Variants of a nanobody against a Weeksellaceae lysozyme inhibitor domain protein

The target is a C-type lysozyme inhibitor domain-containing protein from the bacterial family Weeksellaceae, and the sequence used here may be a single domain of it. The site is a set of strands and neighbouring loops, and the binder is a nanobody (VHH) of 126 residues.

Target sequence: MKNCFLVLTLAATLFTACSKPENNNTENAESSLEQEAQILKCENGSTLTAIYFADGDMVAVKIKKDQEKEEKLSARGTNQNGDPFFGNSTYTWELLEDGKAGRLTHKDGSDCIYR

Starting nanobody: QVQLVESGGGLVQAGGSLRLSCAASGRTFGLFLMGWYRQAPGKQRELVAAIINGRNIVYGDFVKGRFTISRGNAKNTVYLQMNSLSVEDTAVYYCAARDYNPPLLFNIRARAIDYWGQGTQVTVSS

Computed backbone of the complex, before any changes:
Amino acid sequence: MKNCFLVLTLAATLFTACSKPENNNTENAESSLEQEAQILKCENGSTLTAIYFADGDMVAVKIKKDQEKEEKLSARGTNQNGDPFFGNSTYTWELLEDGKAGRLTHKDGSDCIYR
Amino acid sequence: QVQLVESGGGLVQAGGSLRLSCAASGRTFGLFLMGWYRQAPGKQRELVAAIINGRNIVYGDFVKGRFTISRGNAKNTVYLQMNSLSVEDTAVYYCAARDYNPPLLFNIRARAIDYWGQGTQVTVSS
Repeated sequence: MKNCFLVLTLAATLFTACSKPENNNTENAESSLEQEAQILKCENGSTLTAIYFADGDMVAVKIKKDQEKEEKLSARGTNQNGDPFFGNSTYTWELLEDGKAGRLTHKDGSDCIYR
Repeated sequence: QVQLVESGGGLVQAGGSLRLSCAASGRTFGLFLMGWYRQAPGKQRELVAAIINGRNIVYGDFVKGRFTISRGNAKNTVYLQMNSLSVEDTAVYYCAARDYNPPLLFNIRARAIDYWGQGTQVTVSS
């Protein structure tokens, strides 16, 4: 990515940051307090952003499906297949394929595998 | 048995950078967590950064984008790139690893860690 810097406008224009991490992280502290995001796609075209974070003594995950409100899911142990999973009152997020994929299940029973 | 060996600690001026390395040897298959904890004098050992379940990266709240954990090609080495260091980052930094253990999956308490390195001192001077 060559143009993290605006050629014709101020380099301080919002949202010109290259969003990939590299060893020389120079982002401003006020604009980049986020952990590295995991962006996944469903076959139906839906997208899911997942950010894992420390919530006290446990890892939790913040998910954002498409344009929906971001939601926090708490670690819930493993399902019957031994897959680790997270959940709240609306969603269950099961980690598959050693974390390469996950199944998001809505409380209404609909689901998709995000990769 | 898993053995963890850290390197890269030392004395650095505030605002500076250090890169820590940790090499794991022995029985390294089946590790669920590999990462870094730190302990300042009089404080409890706290998470800095970890790679969990093969690819889930978690940072301690105090990191605030200044540190980056990464893994070497062989997956038995983890690195911690520490930038914008301040005196509050002065601590012993420990490499940590834990086996897959369903009761402890996403638990990040130091007491839930199976393997520790000897630690490497990081000292940030003003």

Residues are numbered sequentially along each chain, without an antibody numbering scheme. All structures and effects on binding are computed, and none is measured.

At the start, the nanobody meets the target through CDR2 residues 55, 56, 58 and 59 and CDR3 residues 105 to 109. Each round mutates the best design so far, called the parent, and is compared with it.

Round 1 introduces Pro103Arg and Arg109Ser in CDR3, and predicted binding is stronger. Position 103 has no steady contact with the target before or after, and serine lies against target Asp57 as arginine did. The pose shifts, taking binder Leu105 off target Pro84 and binder Phe106 off target Ala75. These contacts do not explain the gain. Both mutations pass into the new parent.

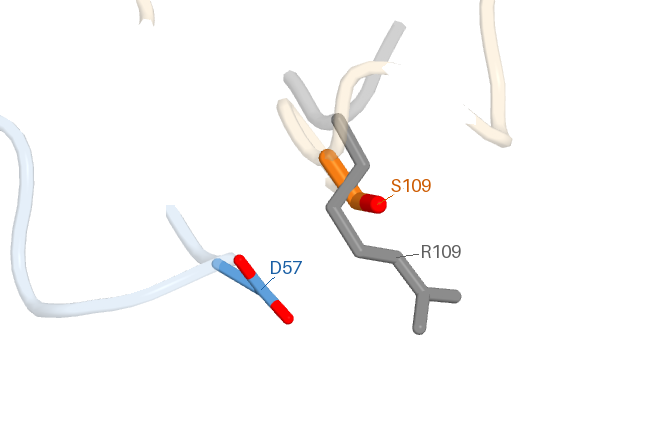
Arg109Ser beside target Asp57, with the old side chain in gray, the new one in orange and the target in blue. These views use one predicted model apiece and draw its polar contacts as dashes; the text follows the consensus of the predictions, so the two can differ.

Round 2 pairs Ser109Arg with Ala112Thr, and the modelled interaction is about as strong as before. In a shifted pose, the restored arginine forms a salt bridge with target Asp57, while CDR3 position 112 makes no lasting contact as either residue. The bridge may be worth little, as is common for charge pairs exposed to water. The parent is kept.

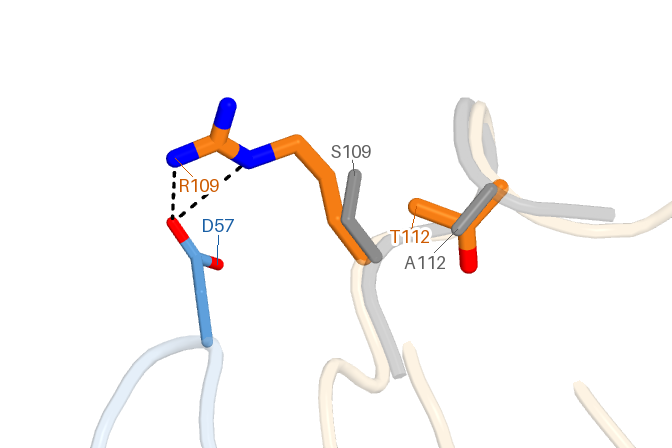
Ser109Arg and Ala112Thr, shown with target Asp57.

Round 3 combines Arg55Asn with Ser109Arg, and the variant is more likely to bind, by the model. In CDR2, Arg55 rested against target Gly99 and Lys100. The shorter asparagine keeps the Lys100 contact and hydrogen bonds to the backbone of target Asp98, partly through its own backbone. Binder Arg109 again forms a salt bridge with target Asp57. Since that bridge brought no evident gain in round 2, the closer polar fit at 55 is the likelier cause, although it is not tested alone. Both mutations are carried forward.

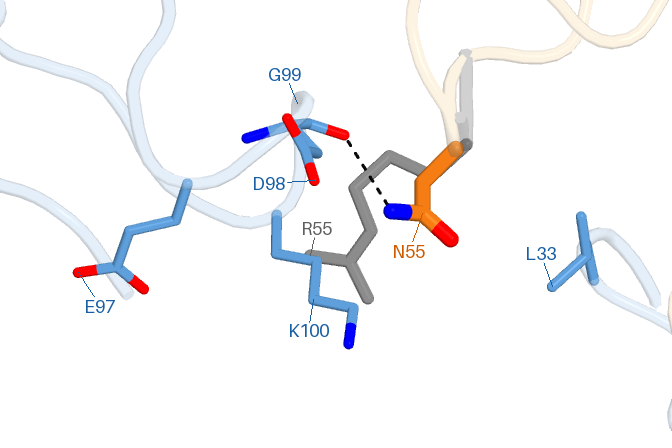
Arg55Asn with target Leu33 and Glu97 to Lys100, the old binder laid onto the new pose.

With Val58Tyr and Ile108Lys in round 4, predicted binding is far weaker. In the parent, Val58 sits against target Phe53, Ala54 and Val59, while Ile108 lies over target Ala54, Asp57 and Met58 and pairs its backbone with that of Asp57. The variant cannot be placed reliably on the target. A bulky ring and a charge plausibly suit this largely nonpolar patch poorly, but their effects cannot be separated. Neither is retained.

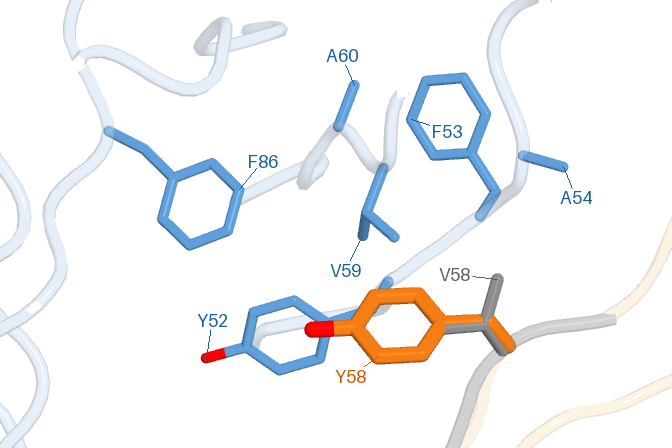
Val58Tyr laid onto the parent's pose, among target Tyr52, Phe53, Ala54, Val59, Ala60 and Phe86.

Round 5 tests Gly54His and Asn107Phe, which together are expected to hurt greatly. The parent's Gly54, in CDR2, only grazes target Asp98, and its Asn107 leans on target Met58. The variant's pose is too uncertain to read. Both replacements add considerable bulk, so crowding at either position is a reasonable guess, and the parent stands.

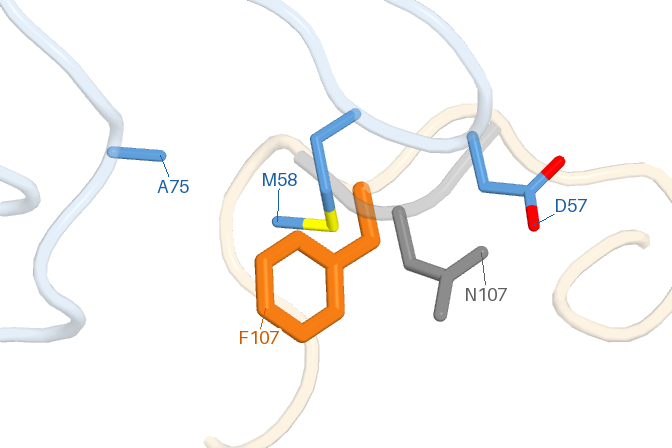
Asn107Phe laid onto the parent's pose, near target Asp57, Met58 and Ala75.

In round 6, Asn56Ile and Arg109Ser leave predicted binding essentially unchanged. Binder Asn56 touched target Tyr52 and hydrogen bonded to the backbone of target Gly99. Isoleucine gives up that bond but contacts target Tyr52, Leu95 and Gly99. The pose moves, and the salt bridge at 109 is lost, as is a backbone hydrogen bond between binder Tyr59 and target Ala54. New nonpolar contact may offset these losses. The variant is not adopted.

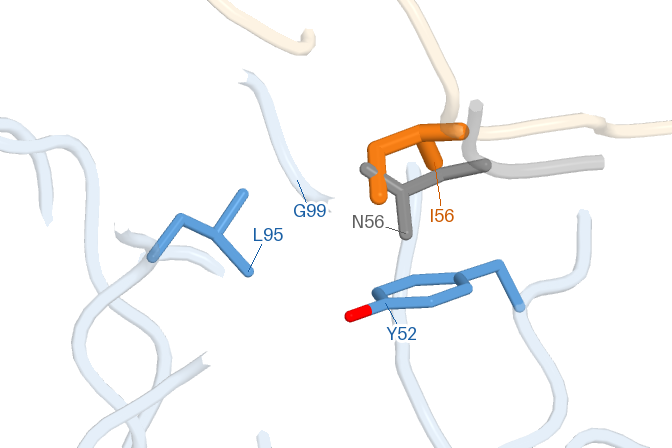
Asn56Ile with target Tyr52, Leu95 and Gly99.

Round 7 brings Ile51Leu and Leu105Lys, and the modelled interaction gets weaker. CDR2 position 51 has no stable target contact in either form. Binder Leu105 lay against target Gly77 and Thr78, whereas lysine reaches target Gly82, hydrogen bonds to the backbone of Asn81 and forms salt bridges with Asp83 and Asp98. In the shifted pose, binder Phe32 meets target Asp98 and binder Asn53 engages target Asp98 and Lys100, but binder Asn55 loses its hold on both. The new polar contacts apparently fail to repay those displaced, and the parent is unchanged.

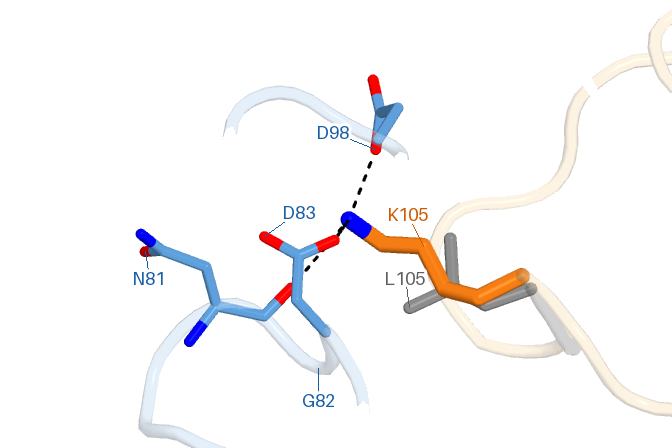
Leu105Lys with target Asn81, Gly82, Asp83 and Asp98, the old binder laid onto the new pose.

The round 8 variant, with Tyr59Phe and Phe106Tyr, is about as likely to bind as the parent, by the model. Position 59 trades its backbone hydrogen bond with target Ala54 for contact with target Gln35 and Glu36, and binder Asn53 comes against target Asp98. Like phenylalanine, tyrosine at 106 pairs its backbone with target Val59 and sits among target Val59, Pro84, Phe86 and Leu95. The added hydroxyl seems tolerated, but neither mutation is taken forward.

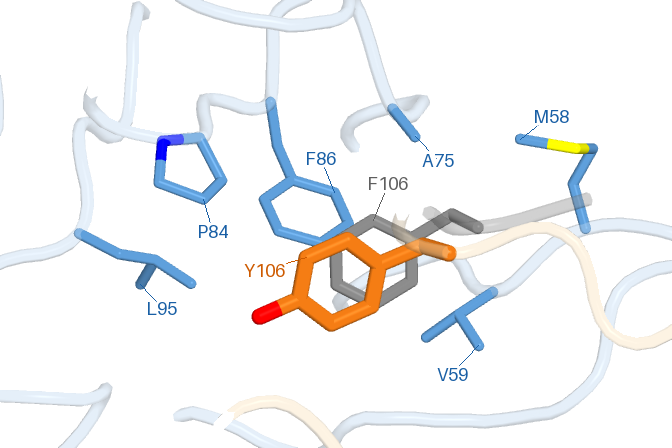
Phe106Tyr among target Met58, Val59, Ala75, Pro84, Phe86 and Leu95.

Round 9 makes Leu31Ile in CDR1 and Asn101Asp in CDR3, a pair expected neither to help nor to hurt. Neither position touches the target consistently, before or after, which fits the lack of effect. The parent remains.

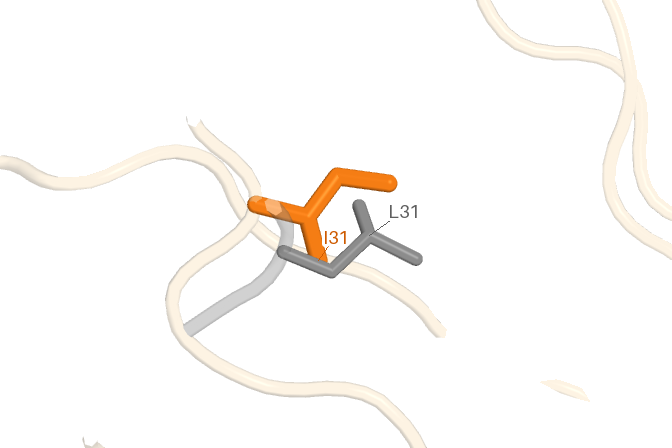
Leu31Ile, with no target residue close enough to be drawn.

In round 10, Asn56Phe and Asn107Phe make the nanobody far less likely to bind, by the model. The parent's Asn56 engages target Tyr52 and Gly99, and its Asn107 meets target Met58, but no dependable pose emerges for the variant. The shared mutation with round 5 casts suspicion on a large ring at 107, though the ring at 56 may also be too big. Both are discarded.

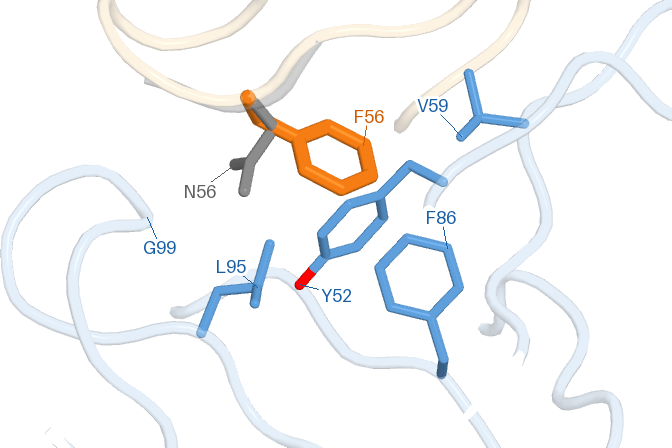
Asn56Phe laid onto the parent's pose, near target Tyr52, Val59, Phe86, Leu95 and Gly99.

Round 11 introduces Phe106Trp and Ala112Thr, and the modelled interaction gets stronger. Tryptophan preserves the backbone hydrogen bond with target Val59 and the contacts with target Val59, Pro84, Phe86 and Leu95, and it also reaches target Ala75. Binder Tyr59 loses its backbone bond to target Ala54. Binder Thr112 has no steady contact and accompanied no gain in round 2, so the probable explanation is that the larger indole fills this hydrophobic pocket more fully. This variant becomes the parent.

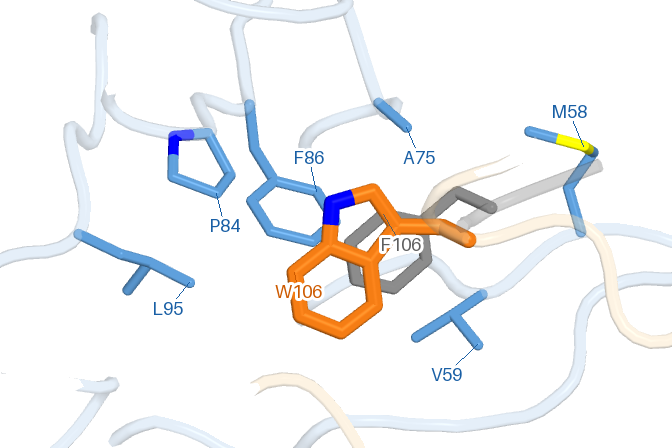
Phe106Trp among target Met58, Val59, Ala75, Pro84, Phe86 and Leu95.

Round 12 places Asn53Tyr and Ile57Arg in CDR2, and predicted binding is much weaker. Both original residues only brushed the target. Tyrosine now presses against target Pro84, Leu95 and Asp98, and arginine forms a salt bridge with target Glu36. The pose shifts, bringing binder Ile52 to target Val59 and binder Leu105 to target Pro84, while binder Asn55 separates from target Asp98 and Lys100. The larger side chains may pry CDR2 off that loop. The parent is kept.

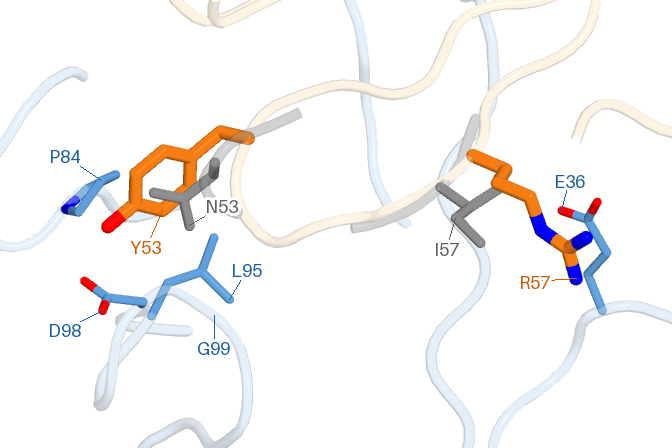
Asn53Tyr and Ile57Arg with target Glu36, Pro84, Leu95, Asp98 and Gly99.

The mutations of round 13, Asn56Ile and Asn107Ser, are together expected to hurt. Isoleucine again exchanges the hydrogen bond to target Gly99 for contact with target Tyr52, Leu95 and Gly99, and binder Ile57 and Tyr59 come against target Glu36. Where Asn107 rested on target Met58, serine only skims it and the adjacent Asp57. Because Asn56Ile appeared tolerated in round 6, the thinner contact at 107 is the likelier cause. Neither is retained.

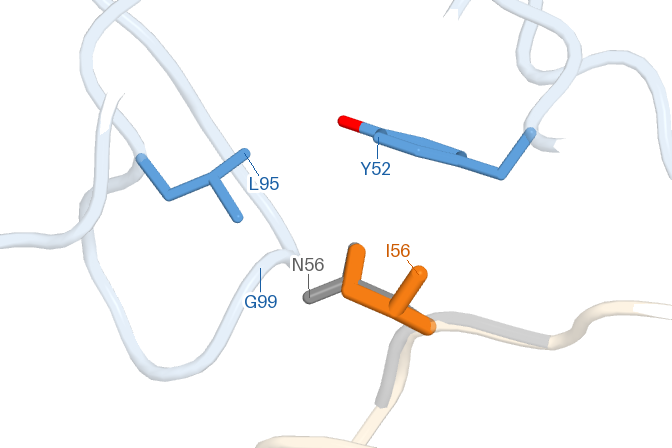
Asn56Ile with target Tyr52, Leu95 and Gly99, the old binder laid onto the new pose.

With Leu105Phe and Arg109Ser in round 14, the modelled interaction gets far weaker. Position 105 leaves target Gly77 and Thr78 for target Pro84, and serine touches target Asp57 without a salt bridge. As the pose moves, binder Asn55 and Asn56 lose their hydrogen bonds to target Asp98 and Gly99. Arg109Ser accompanied no loss in rounds 1 and 6, which suggests that the rigid ring at 105 unseats the nanobody. The parent stands.

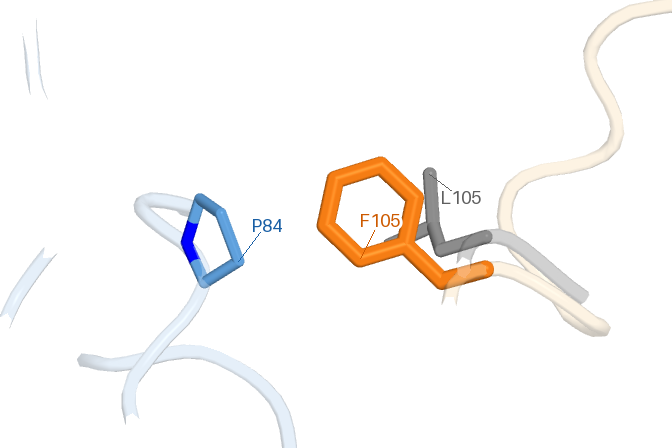
Leu105Phe with target Pro84, the old binder laid onto the new pose.

Round 15 tests Asn56Tyr and Arg109His, and predicted binding is far weaker. Tyrosine keeps the hydrogen bond to target Gly99 and lies against target Tyr52, Leu95 and Gly99, while histidine stays on target Asp57 without the salt bridge. Binder Tyr59 regains its backbone bond with target Ala54, but binder Asn55 loses its backbone pairing with target Asp98 and its contact with target Lys100. A ring at 56 may displace its neighbour, which would also fit round 10. The variant is set aside.

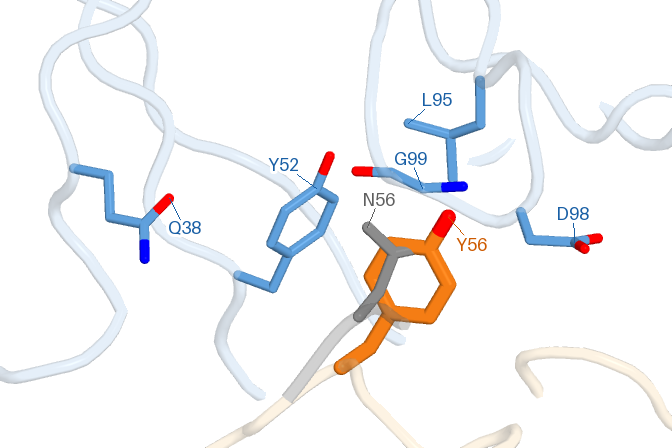
Asn56Tyr with target Gln38, Tyr52, Leu95, Asp98 and Gly99.

The best design is therefore that of round 11, which differs from the start by Arg55Asn, Pro103Arg, Phe106Trp and Ala112Thr. Its predicted binding is far stronger than the starting nanobody's, and its interface is modelled with confidence. Beyond the CDRs, its framework residues Lys64 and Gly65 form backbone hydrogen bonds with target Leu33.

Final nanobody: QVQLVESGGGLVQAGGSLRLSCAASGRTFGLFLMGWYRQAPGKQRELVAAIINGNNIVYGDFVKGRFTISRGNAKNTVYLQMNSLSVEDTAVYYCAARDYNPRLLWNIRARTIDYWGQGTQVTVSS

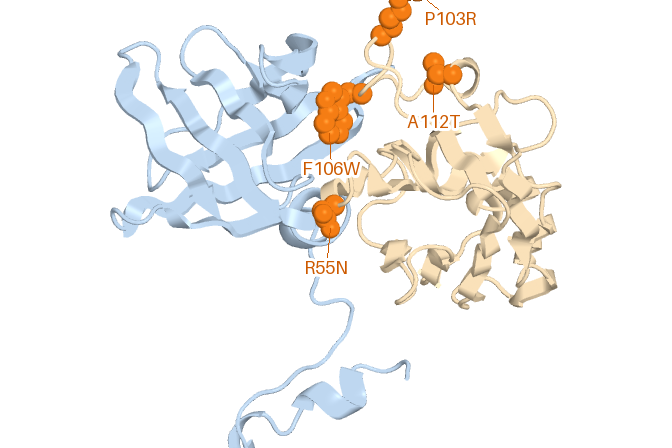
The final complex, with the target in pale blue, the binder in pale orange and the side chains that differ from the start as orange spheres.

Against this target, the predictions favor a large aromatic residue at binder position 106, preferably tryptophan, in the pocket of target Val59, Ala75, Pro84, Phe86 and Leu95. Around it they favor aliphatic side chains, namely binder Val58, Leu105 and Ile108, with Asn107 against target Met58. In CDR2 they favor Asn55 bonded to the backbone of target Asp98, since every variant that loses this pairing has weaker predicted binding, even when it gains salt bridges. Position 56 appears to accept asparagine or isoleucine, and 109 arginine or serine. With the caution that all mutations come in pairs, the predictions argue against rings at 56, 58, 105 and 107, serine at 107, lysine at 105 or 108, and added bulk at 53, 54 or 57.